The target is a DUF2442 domain-containing protein from Sphingobacteriaceae.

Target sequence: MAQFTSRKQEKKVKVTFANGLLFVEKADGKQQVFPLEWFPKLLNATEEELEDWEQTGSGIRFNKLDTDIPI

Starting minibinder: PSEEERARRRARIYERYMRRLDPLNDSFTRDILGFIARNPRGMAALGPPASSAAAAAGLSPETRRELRRLRRKLRRTGRKMERTMREMAEALAQ

Computed backbone of the complex, before any changes:
Amino acid sequence: MAQFTSRKQEKKVKVTFANGLLFVEKADGKQQVFPLEWFPKLLNATEEELEDWEQTGSGIRFNKLDTDIPI
Amino acid sequence: PSEEERARRRARIYERYMRRLDPLNDSFTRDILGFIARNPRGMAALGPPASSAAAAAGLSPETRRELRRLRRKLRRTGRKMERTMREMAEALAQ
């Protein structure tokens, strides 16, 4: 997966996938990086599945992939 | 135990393990972002070796040495995180 940025209206979090890594930029500008190896369901996901996420009280959730990432 | 008691138990387990996971992710994040800041052309080489070999070959010898050191450290950190997440999953399954 070369590079793919997902952002939805009204979200304060930016999510980018690149080079086997997941980049999360939070509203305060702080960044977190996660290796995709921790979330096997994301490694083989389509762009549509990766765009279908939402911010939760504990982080972000990829709805079709039943995967939660604590941030 | 009631549903509320089970939920509180799960929340405590989650918080306990996140206190261990957060510092590891902070270290991982710092190392990756630092490498990218020092080596902007190196970002494409950060992926799995099978998909990043061409990008890695285009880096200077000095940057390739730095990337190798970085990958070793990231693998060690990643193993610690994987073990911790596995322990958390086992604790939550009880």

All structures and binding outcomes here are predicted from models of the target with its binder, not measured.

## Design 1: positions 32 and 46

Against the target, the I32R/L46Q variant is predicted to perform far worse than the starting design. Binder I32, in helix 1, rests on the target's V33, and binder L46, in helix 2, on the target's L21. After the swaps, the binder has no reliable placement. Putting charged and polar groups against these hydrophobic strand residues is a plausible cause, though either swap could dominate. The start remains the working design.

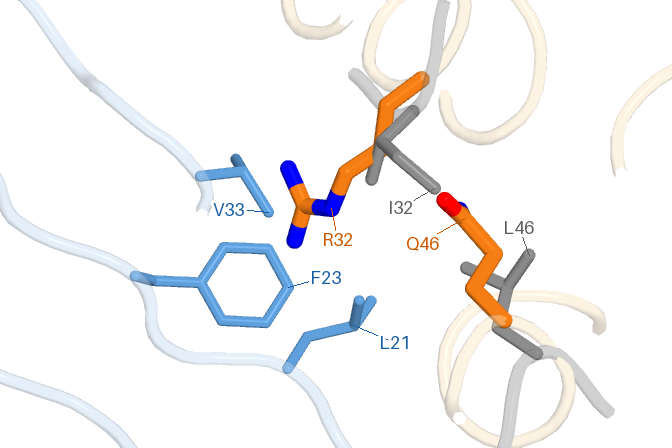
I32R and L46Q, overlaid on the earlier pose near target L21, F23 and V33, with old side chains gray, new ones orange and target residues blue. Here and below, any dashes link polar atoms that lie close in one sampled model; the text goes by what most predictions agree on, which may be fewer bonds.

## Design 2: positions 33 and 46

What L33R and L46M do, basically, is reduce predicted binding. Binder L33 lies against target Q31 and V33, and the variant's position on the target is uncertain. Methionine keeps position 46 hydrophobic, so arginine's charge beside the target's valine is the likelier problem. Neither swap is kept.

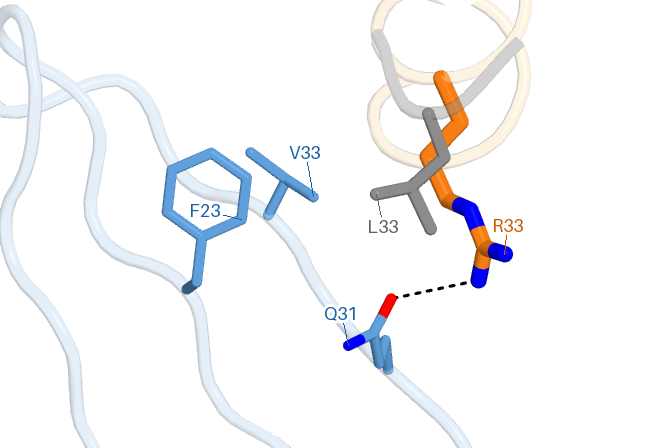
L33R beside target F23, Q31 and V33.

## Design 3: positions 28, 32 and 33

For the F28K/I32Y/L33M variant, binding to the target probably deteriorates sharply. The binder's original F28 ring covers target V33, F34 and P35, while its I32 and L33 also meet that valine. No dependable pose emerges. Lysine removes a broad nonpolar face and tyrosine adds bulk, which may together spoil the fit of helix 1. The working design stays.

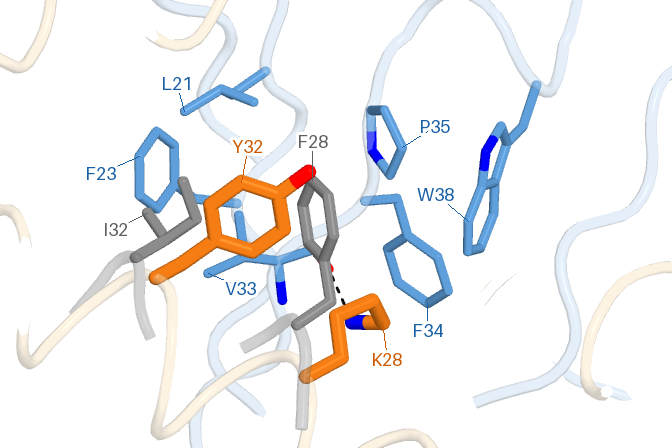
F28K and I32Y near target L21, F23, V33, F34, P35 and W38.

## Design 4: positions 43 and 74

The M43L/L74M variant is predicted to perform far better against the target than the working design. In helix 2, L43 keeps the contact with target F23 and leans against target N19, replacing a backbone hydrogen bond to it. In helix 4, L74 has no stable partner, whereas M74 reaches target P35 and E37 and hydrogen-bonds through its backbone to target W38.

Elsewhere, binder M85 gains target P70 and binder F28 loses target F34. Flexible methionine may help seat helix 4, but the swaps are not tested separately. Both enter the working design.

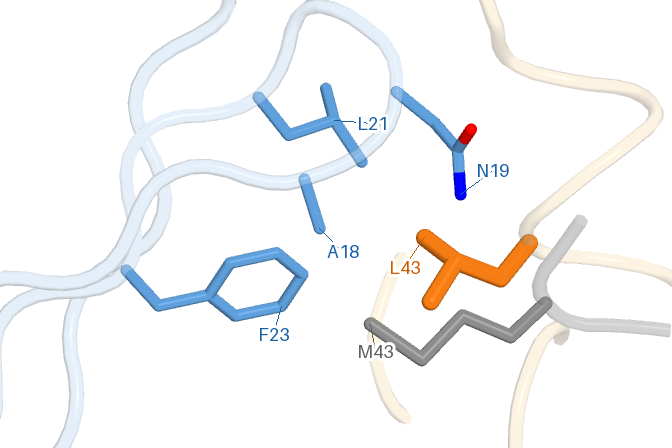
M43L among target A18, N19, L21 and F23.

## Design 5: positions 43, 74 and 82

Together, L43Y, M74Y and E82I greatly reduce predicted binding. Both tyrosines keep the old contacts. Y43 adds a backbone hydrogen bond to target N19, Y74 adds a hydrogen bond to target E37, and I82 reaches target W38, where glutamate had no regular partner. These gains do not explain the decline, although the rings may fit less comfortably than the aliphatic chains. All three swaps are dropped.

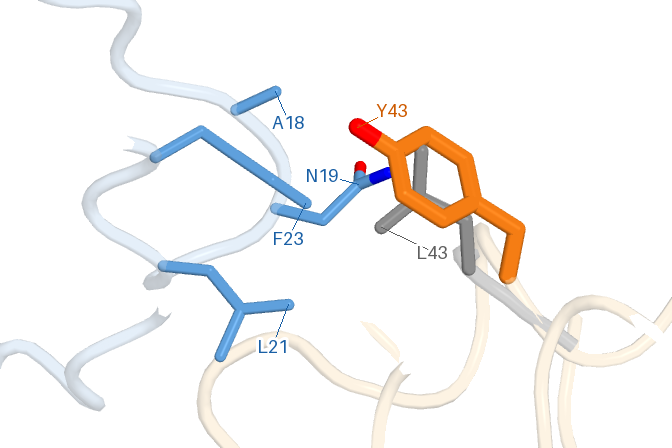
L43Y near target A18, N19, L21 and F23.

## Design 6: positions 18, 81 and 85

With M18A, M81D and M85V, binding probably deteriorates severely. In the working design, M18 of helix 1 touches target P70 and I71, while in helix 4, M81 meets target W38 and M85 meets target F39 and P70. The variant cannot be placed with confidence. Shortening all three chains, and putting a charge beside the tryptophan, likely strips away hydrophobic support. The methionines stay.

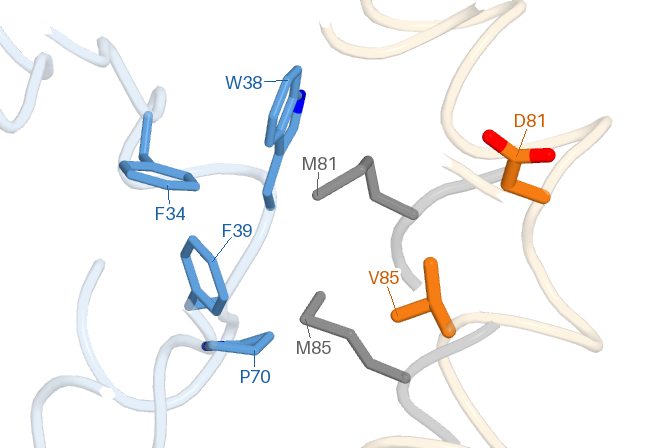
M85V and M81D, overlaid on the earlier pose beside target F34, W38, F39 and P70.

## Design 7: positions 18, 28 and 88

Against the target, the M18I/F28Y/M88E variant is expected to perform far worse than the working design. I18 holds target P70 but loses I71. Y28 retains the phenylalanine's contacts with target V33, P35 and W38, and position 88 stays out of steady contact.

Binder Y14 also leaves target S58, and binder N25 loses its hydrogen bonds to target Q32 and the V33 backbone. The branched isoleucine or the added hydroxyl may disturb how helix 1 sits. Nothing is carried forward.

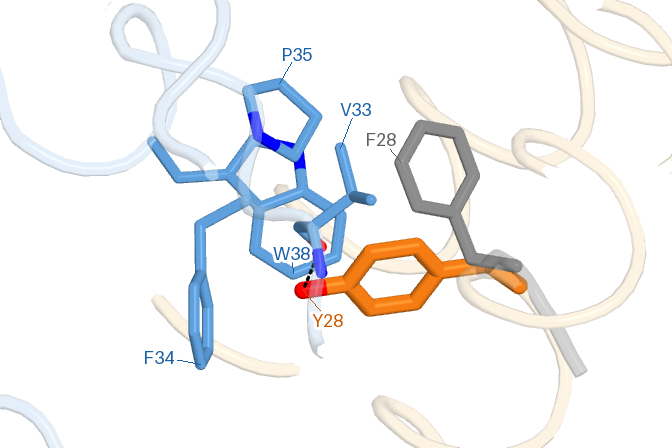
F28Y against target V33, F34, P35 and W38.

## Design 8: positions 25, 26 and 81

Basically, N25V, D26Y and M81S cut predicted binding sharply. V25 touches target Q32 and F34, but valine has no amide to replace asparagine's hydrogen bonds to Q32 and the V33 backbone. Y26 gives up the salt bridge to target K30, and S81 still meets target W38 with a much smaller surface. Lost polar anchoring and thinner packing could both contribute, and the swaps are discarded.

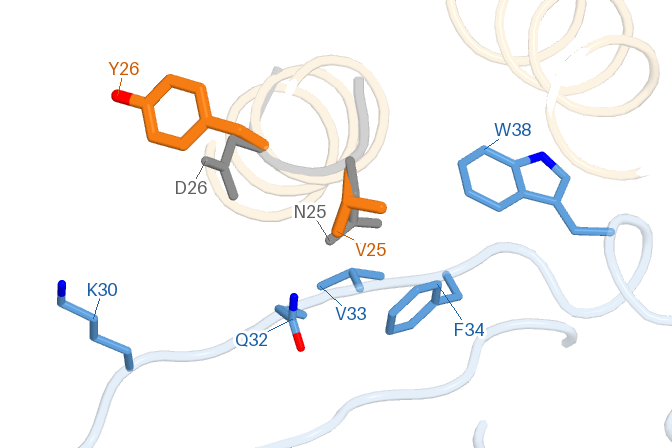
N25V and D26Y near target K30, Q32, V33, F34 and W38.

## Design 9: positions 74 and 78

For the M74E/G78L variant, binding to the target probably falls steeply. E74 loses methionine's hold on target P35, E37 and W38, perhaps repelled by the like charge of E37. L78 reaches target P35, where glycine only grazed W38.

Binder F28 and T77 both lose target W38 and binder M85 loses target F39, though F28 regains target F34. The added bulk at 78 may also push helix 4 out of place. The working design is unchanged.

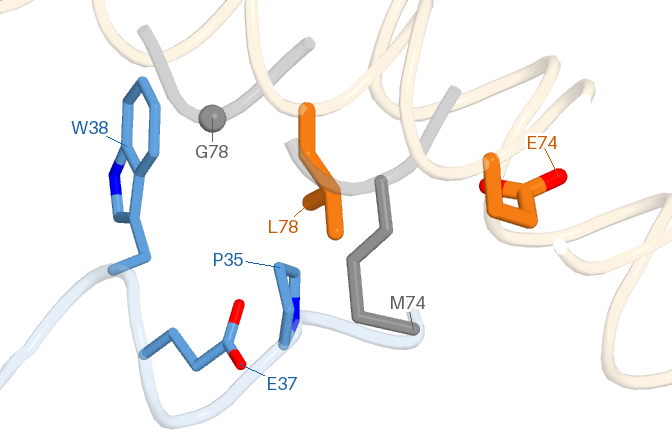
M74E and G78L facing target P35, E37 and W38.

## Design 10: positions 44 and 75

The A44M/R75F variant is predicted to perform on par with the working design. Before and after, binder position 44 only brushes target N19 and position 75 only brushes target E37. Larger hydrophobic groups seem to find little to cover at these polar edges. Neither is adopted.

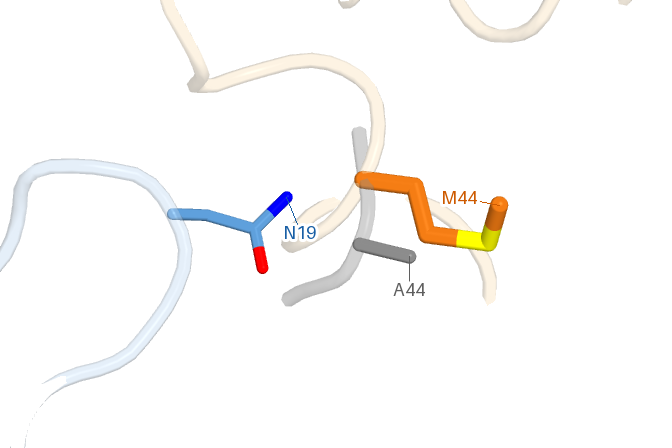
A44M next to target N19.

## Design 11: positions 36, 43 and 74

What I36Y, L43W and M74Y do is greatly reduce modeled binding. Y36 loses isoleucine's contact with target F23, while W43 still meets target N19 and F23. Y74 merely skims target E37 and W38, without methionine's P35 contact or backbone hydrogen bond. Binder F28 picks up target F34. The large rings may crowd one another or fit the surface poorly, and none is kept.

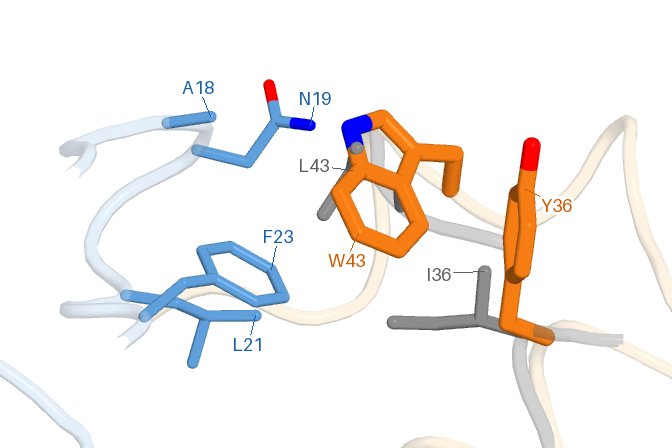
L43W and I36Y near target A18, N19, L21 and F23.

## Design 12: positions 32, 36 and 37

For the I32M/I36L/A37R variant, binding probably improves. M32 keeps target V33 and also reaches target L21, L36 preserves the contact with target F23, and position 37 has no lasting partner either way. Meanwhile, binder L43 loses target F23 and binder L46 slips from target L21.

Helix 1 seems to take over this hydrophobic patch from helix 2, with side chains that also favor a helix more than isoleucine does. No single swap can be credited, and all three join the working design.

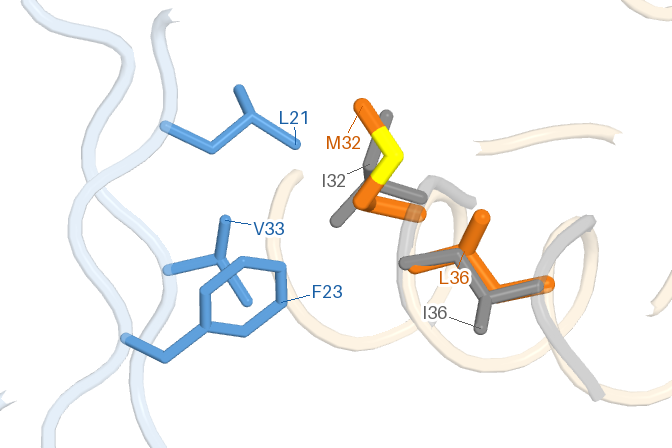
I32M and I36L against target L21, F23 and V33.

## Design 13: positions 10, 26 and 85

Against the target, the R10N/D26H/M85L variant is predicted to roughly match the working design. Position 10 has no steady contact, H26 drops the salt bridge to target K30, and L85 covers target F39 and P70 as methionine does. Binder Y14 loses target P70 and its hydrogen bond to the S58 backbone, and binder M32 loses target V33. The salt bridge therefore looks dispensable, and leucine looks adequate at 85. The working design stands.

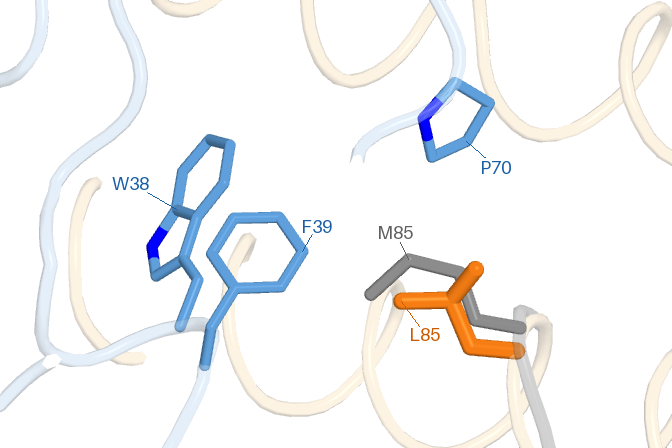
M85L beside target W38, F39 and P70.

## Design 14: positions 11, 25 and 92

In essence, A11M, N25M and L92F reduce predicted binding. Positions 11 and 92 remain without regular partners. M25 keeps target F34 and reaches P70, but forfeits the hydrogen bonds to target Q32 and the V33 backbone, while binder M18 loses target I71. As with valine, a nonpolar side chain at 25 seems a poor substitute for the amide. These swaps are left out.

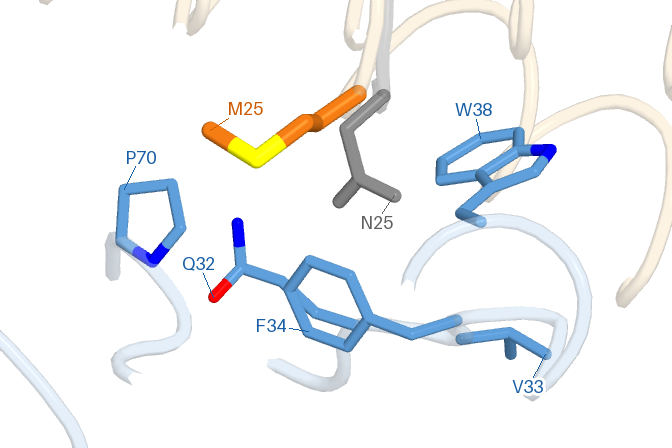
N25M among target Q32, V33, F34, W38 and P70.

## Design 15: positions 14, 46 and 92

For the Y14H/L46N/L92N variant, binding probably persists about unchanged. H14 stays against target S58, loses P70, and moves its hydrogen bond from the S58 backbone to that of target I71. N46 bonds to the target's N19 backbone, where leucine only grazed N19 and L21. Position 92 remains uninvolved.

Binder L43 regains target F23 and binder M32 loses target V33. Gains and losses appear to cancel, and position 46 accepts a polar group, perhaps because M32 now covers target L21. The swaps are not retained.

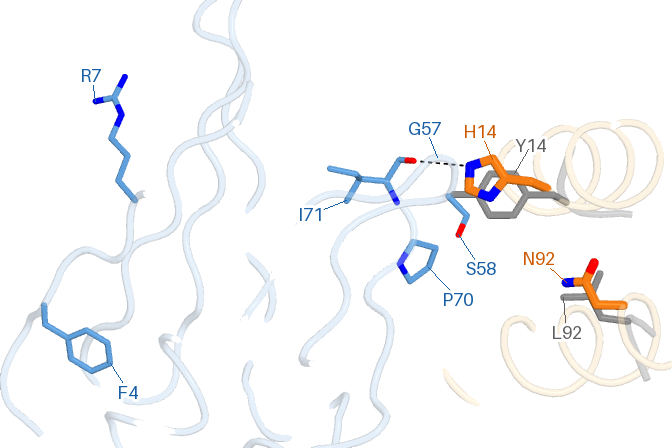
Y14H and L92N with target F4, R7, G57, S58, P70 and I71.

## Design 16: positions 32, 33 and 43

The M32E/L33V/L43F variant is predicted to perform far worse than the working design. The original side chains cover target L21, V33, Q31 and N19, and without them the modeled pose is unreliable. Glutamate brings charge to the hydrophobic patch, as arginine did at 32, while a shorter chain at 33 and a ring at 43 may worsen the fit. The working design is kept.

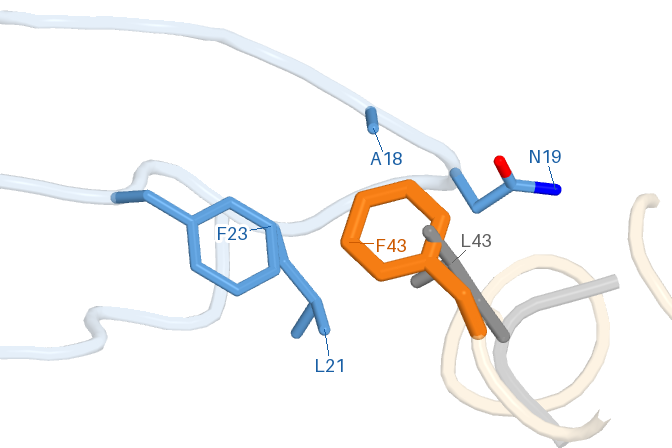
L43F, overlaid on the earlier pose near target A18, N19, L21 and F23.

## Design 17: positions 47, 74 and 81

What G47I, M74Q and M81A do, basically, is greatly weaken predicted binding. Loop position 47 still only skims target N19. Q74 keeps target P35 but loses E37 and the backbone hydrogen bond to W38, and A81 offers that tryptophan just a methyl group.

Helix 1 rearranges its contacts too: N25 gains target W38, F28 trades it for target L21 and F34, and Y14 loses its bond to the target's S58 backbone. Poorer packing by helix 4 is a plausible cause, as is losing a flexible loop glycine. No swap is carried forward.

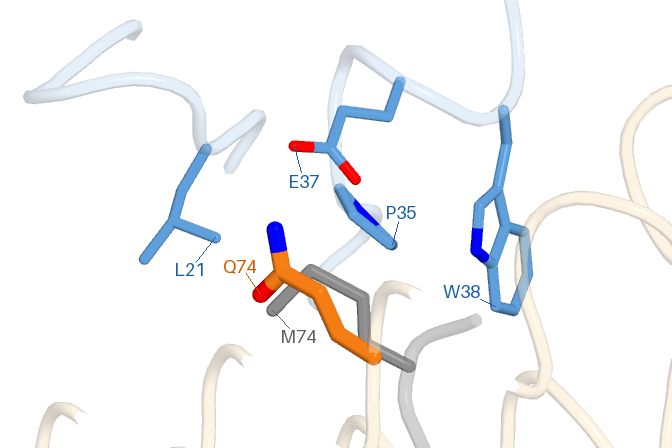
M74Q with target L21, P35, E37 and W38.

## Design 18: positions 18, 33 and 44

With M18I, L33F and A44T, binding probably deteriorates. F33 adds target F23 to leucine's contacts with Q31 and V33, and T44, like alanine, hardly meets target N19. I18 again loses target I71, while binder Y14 loses target P70 and its bond to the S58 backbone. Isoleucine may lack the reach needed at 18, though it is never tried alone. The working design stays.

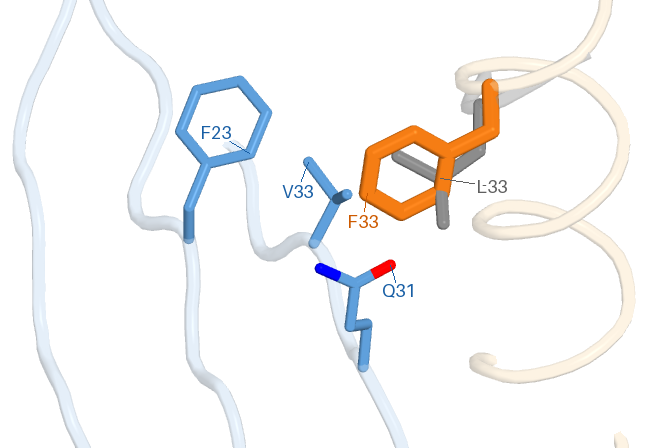
L33F against target F23, Q31 and V33.

## Design 19: positions 14, 25 and 41

Against the target, the Y14F/N25Q/R41Q variant is expected to perform on par with the working design. F14 keeps target S58 and P70 without the hydroxyl's hydrogen bond. Q25 loses target Q32 but retains F34 and the bond to the V33 backbone. Position 41 has no stable partner, and binder M18 loses target I71. Since valine and methionine at 25 both lack the backbone bond, it appears to be the amide's more useful one. The swaps are not adopted.

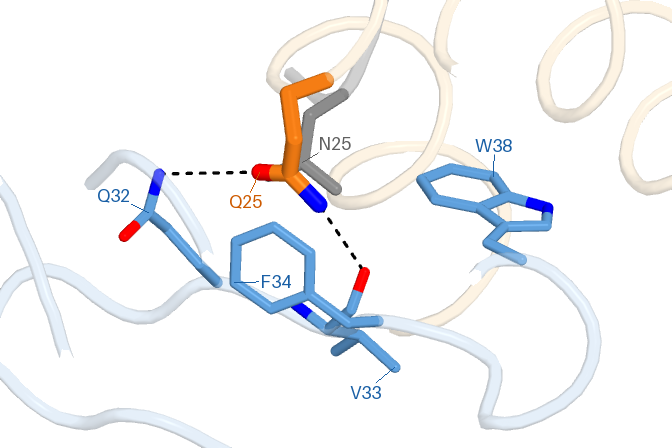
N25Q near target Q32, V33, F34 and W38.

## What the target favors

The best design is design 12, which carries I32M, I36L, A37R, M43L and L74M. It has a confidently modeled interface and is predicted to bind far better than the start.

Final sequence: PSEEERARRRARIYERYMRRLDPLNDSFTRDMLGFLRRNPRGLAALGPPASSAAAAAGLSPETRRELRRLRRKMRRTGRKMERTMREMAEALAQ

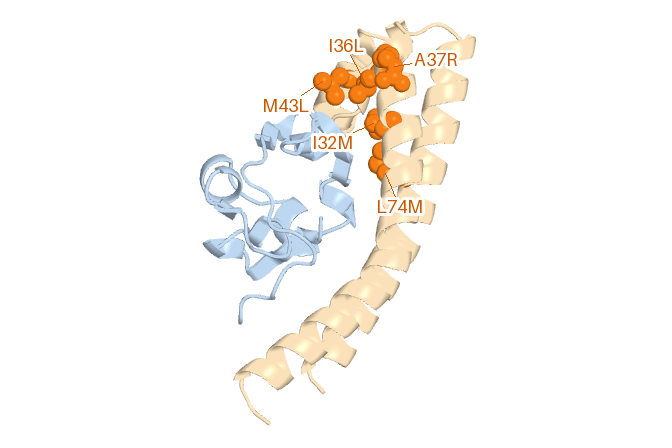
The final complex, with the target pale blue, the binder pale orange and side chains that differ from the start as orange spheres.

The predictions favor a hydrophobic face on helix 1, with F28, M32, L33 and L36 covering target L21, F23, V33, P35 and W38. Beside it, an amide at binder position 25, asparagine or glutamine, hydrogen-bonds to the target's V33 backbone. Methionine is preferred at 18, against target P70 and I71, and leucine at 43, against target N19.

On helix 4, they favor M74 against target P35, E37 and W38, M81 against W38, and methionine or leucine at 85 against target F39 and P70. Binder position 14 accepts tyrosine, phenylalanine or histidine, the D26 salt bridge appears optional, and peripheral positions such as 44 and 75 tolerate change.

Because the swaps come in groups, the warnings are inferences. The predictions disfavor charge at binder positions 28, 32, 33, 74 and 81, aromatic rings at 43 and 74, shorter side chains at 18 and 81, and nonpolar ones at 25.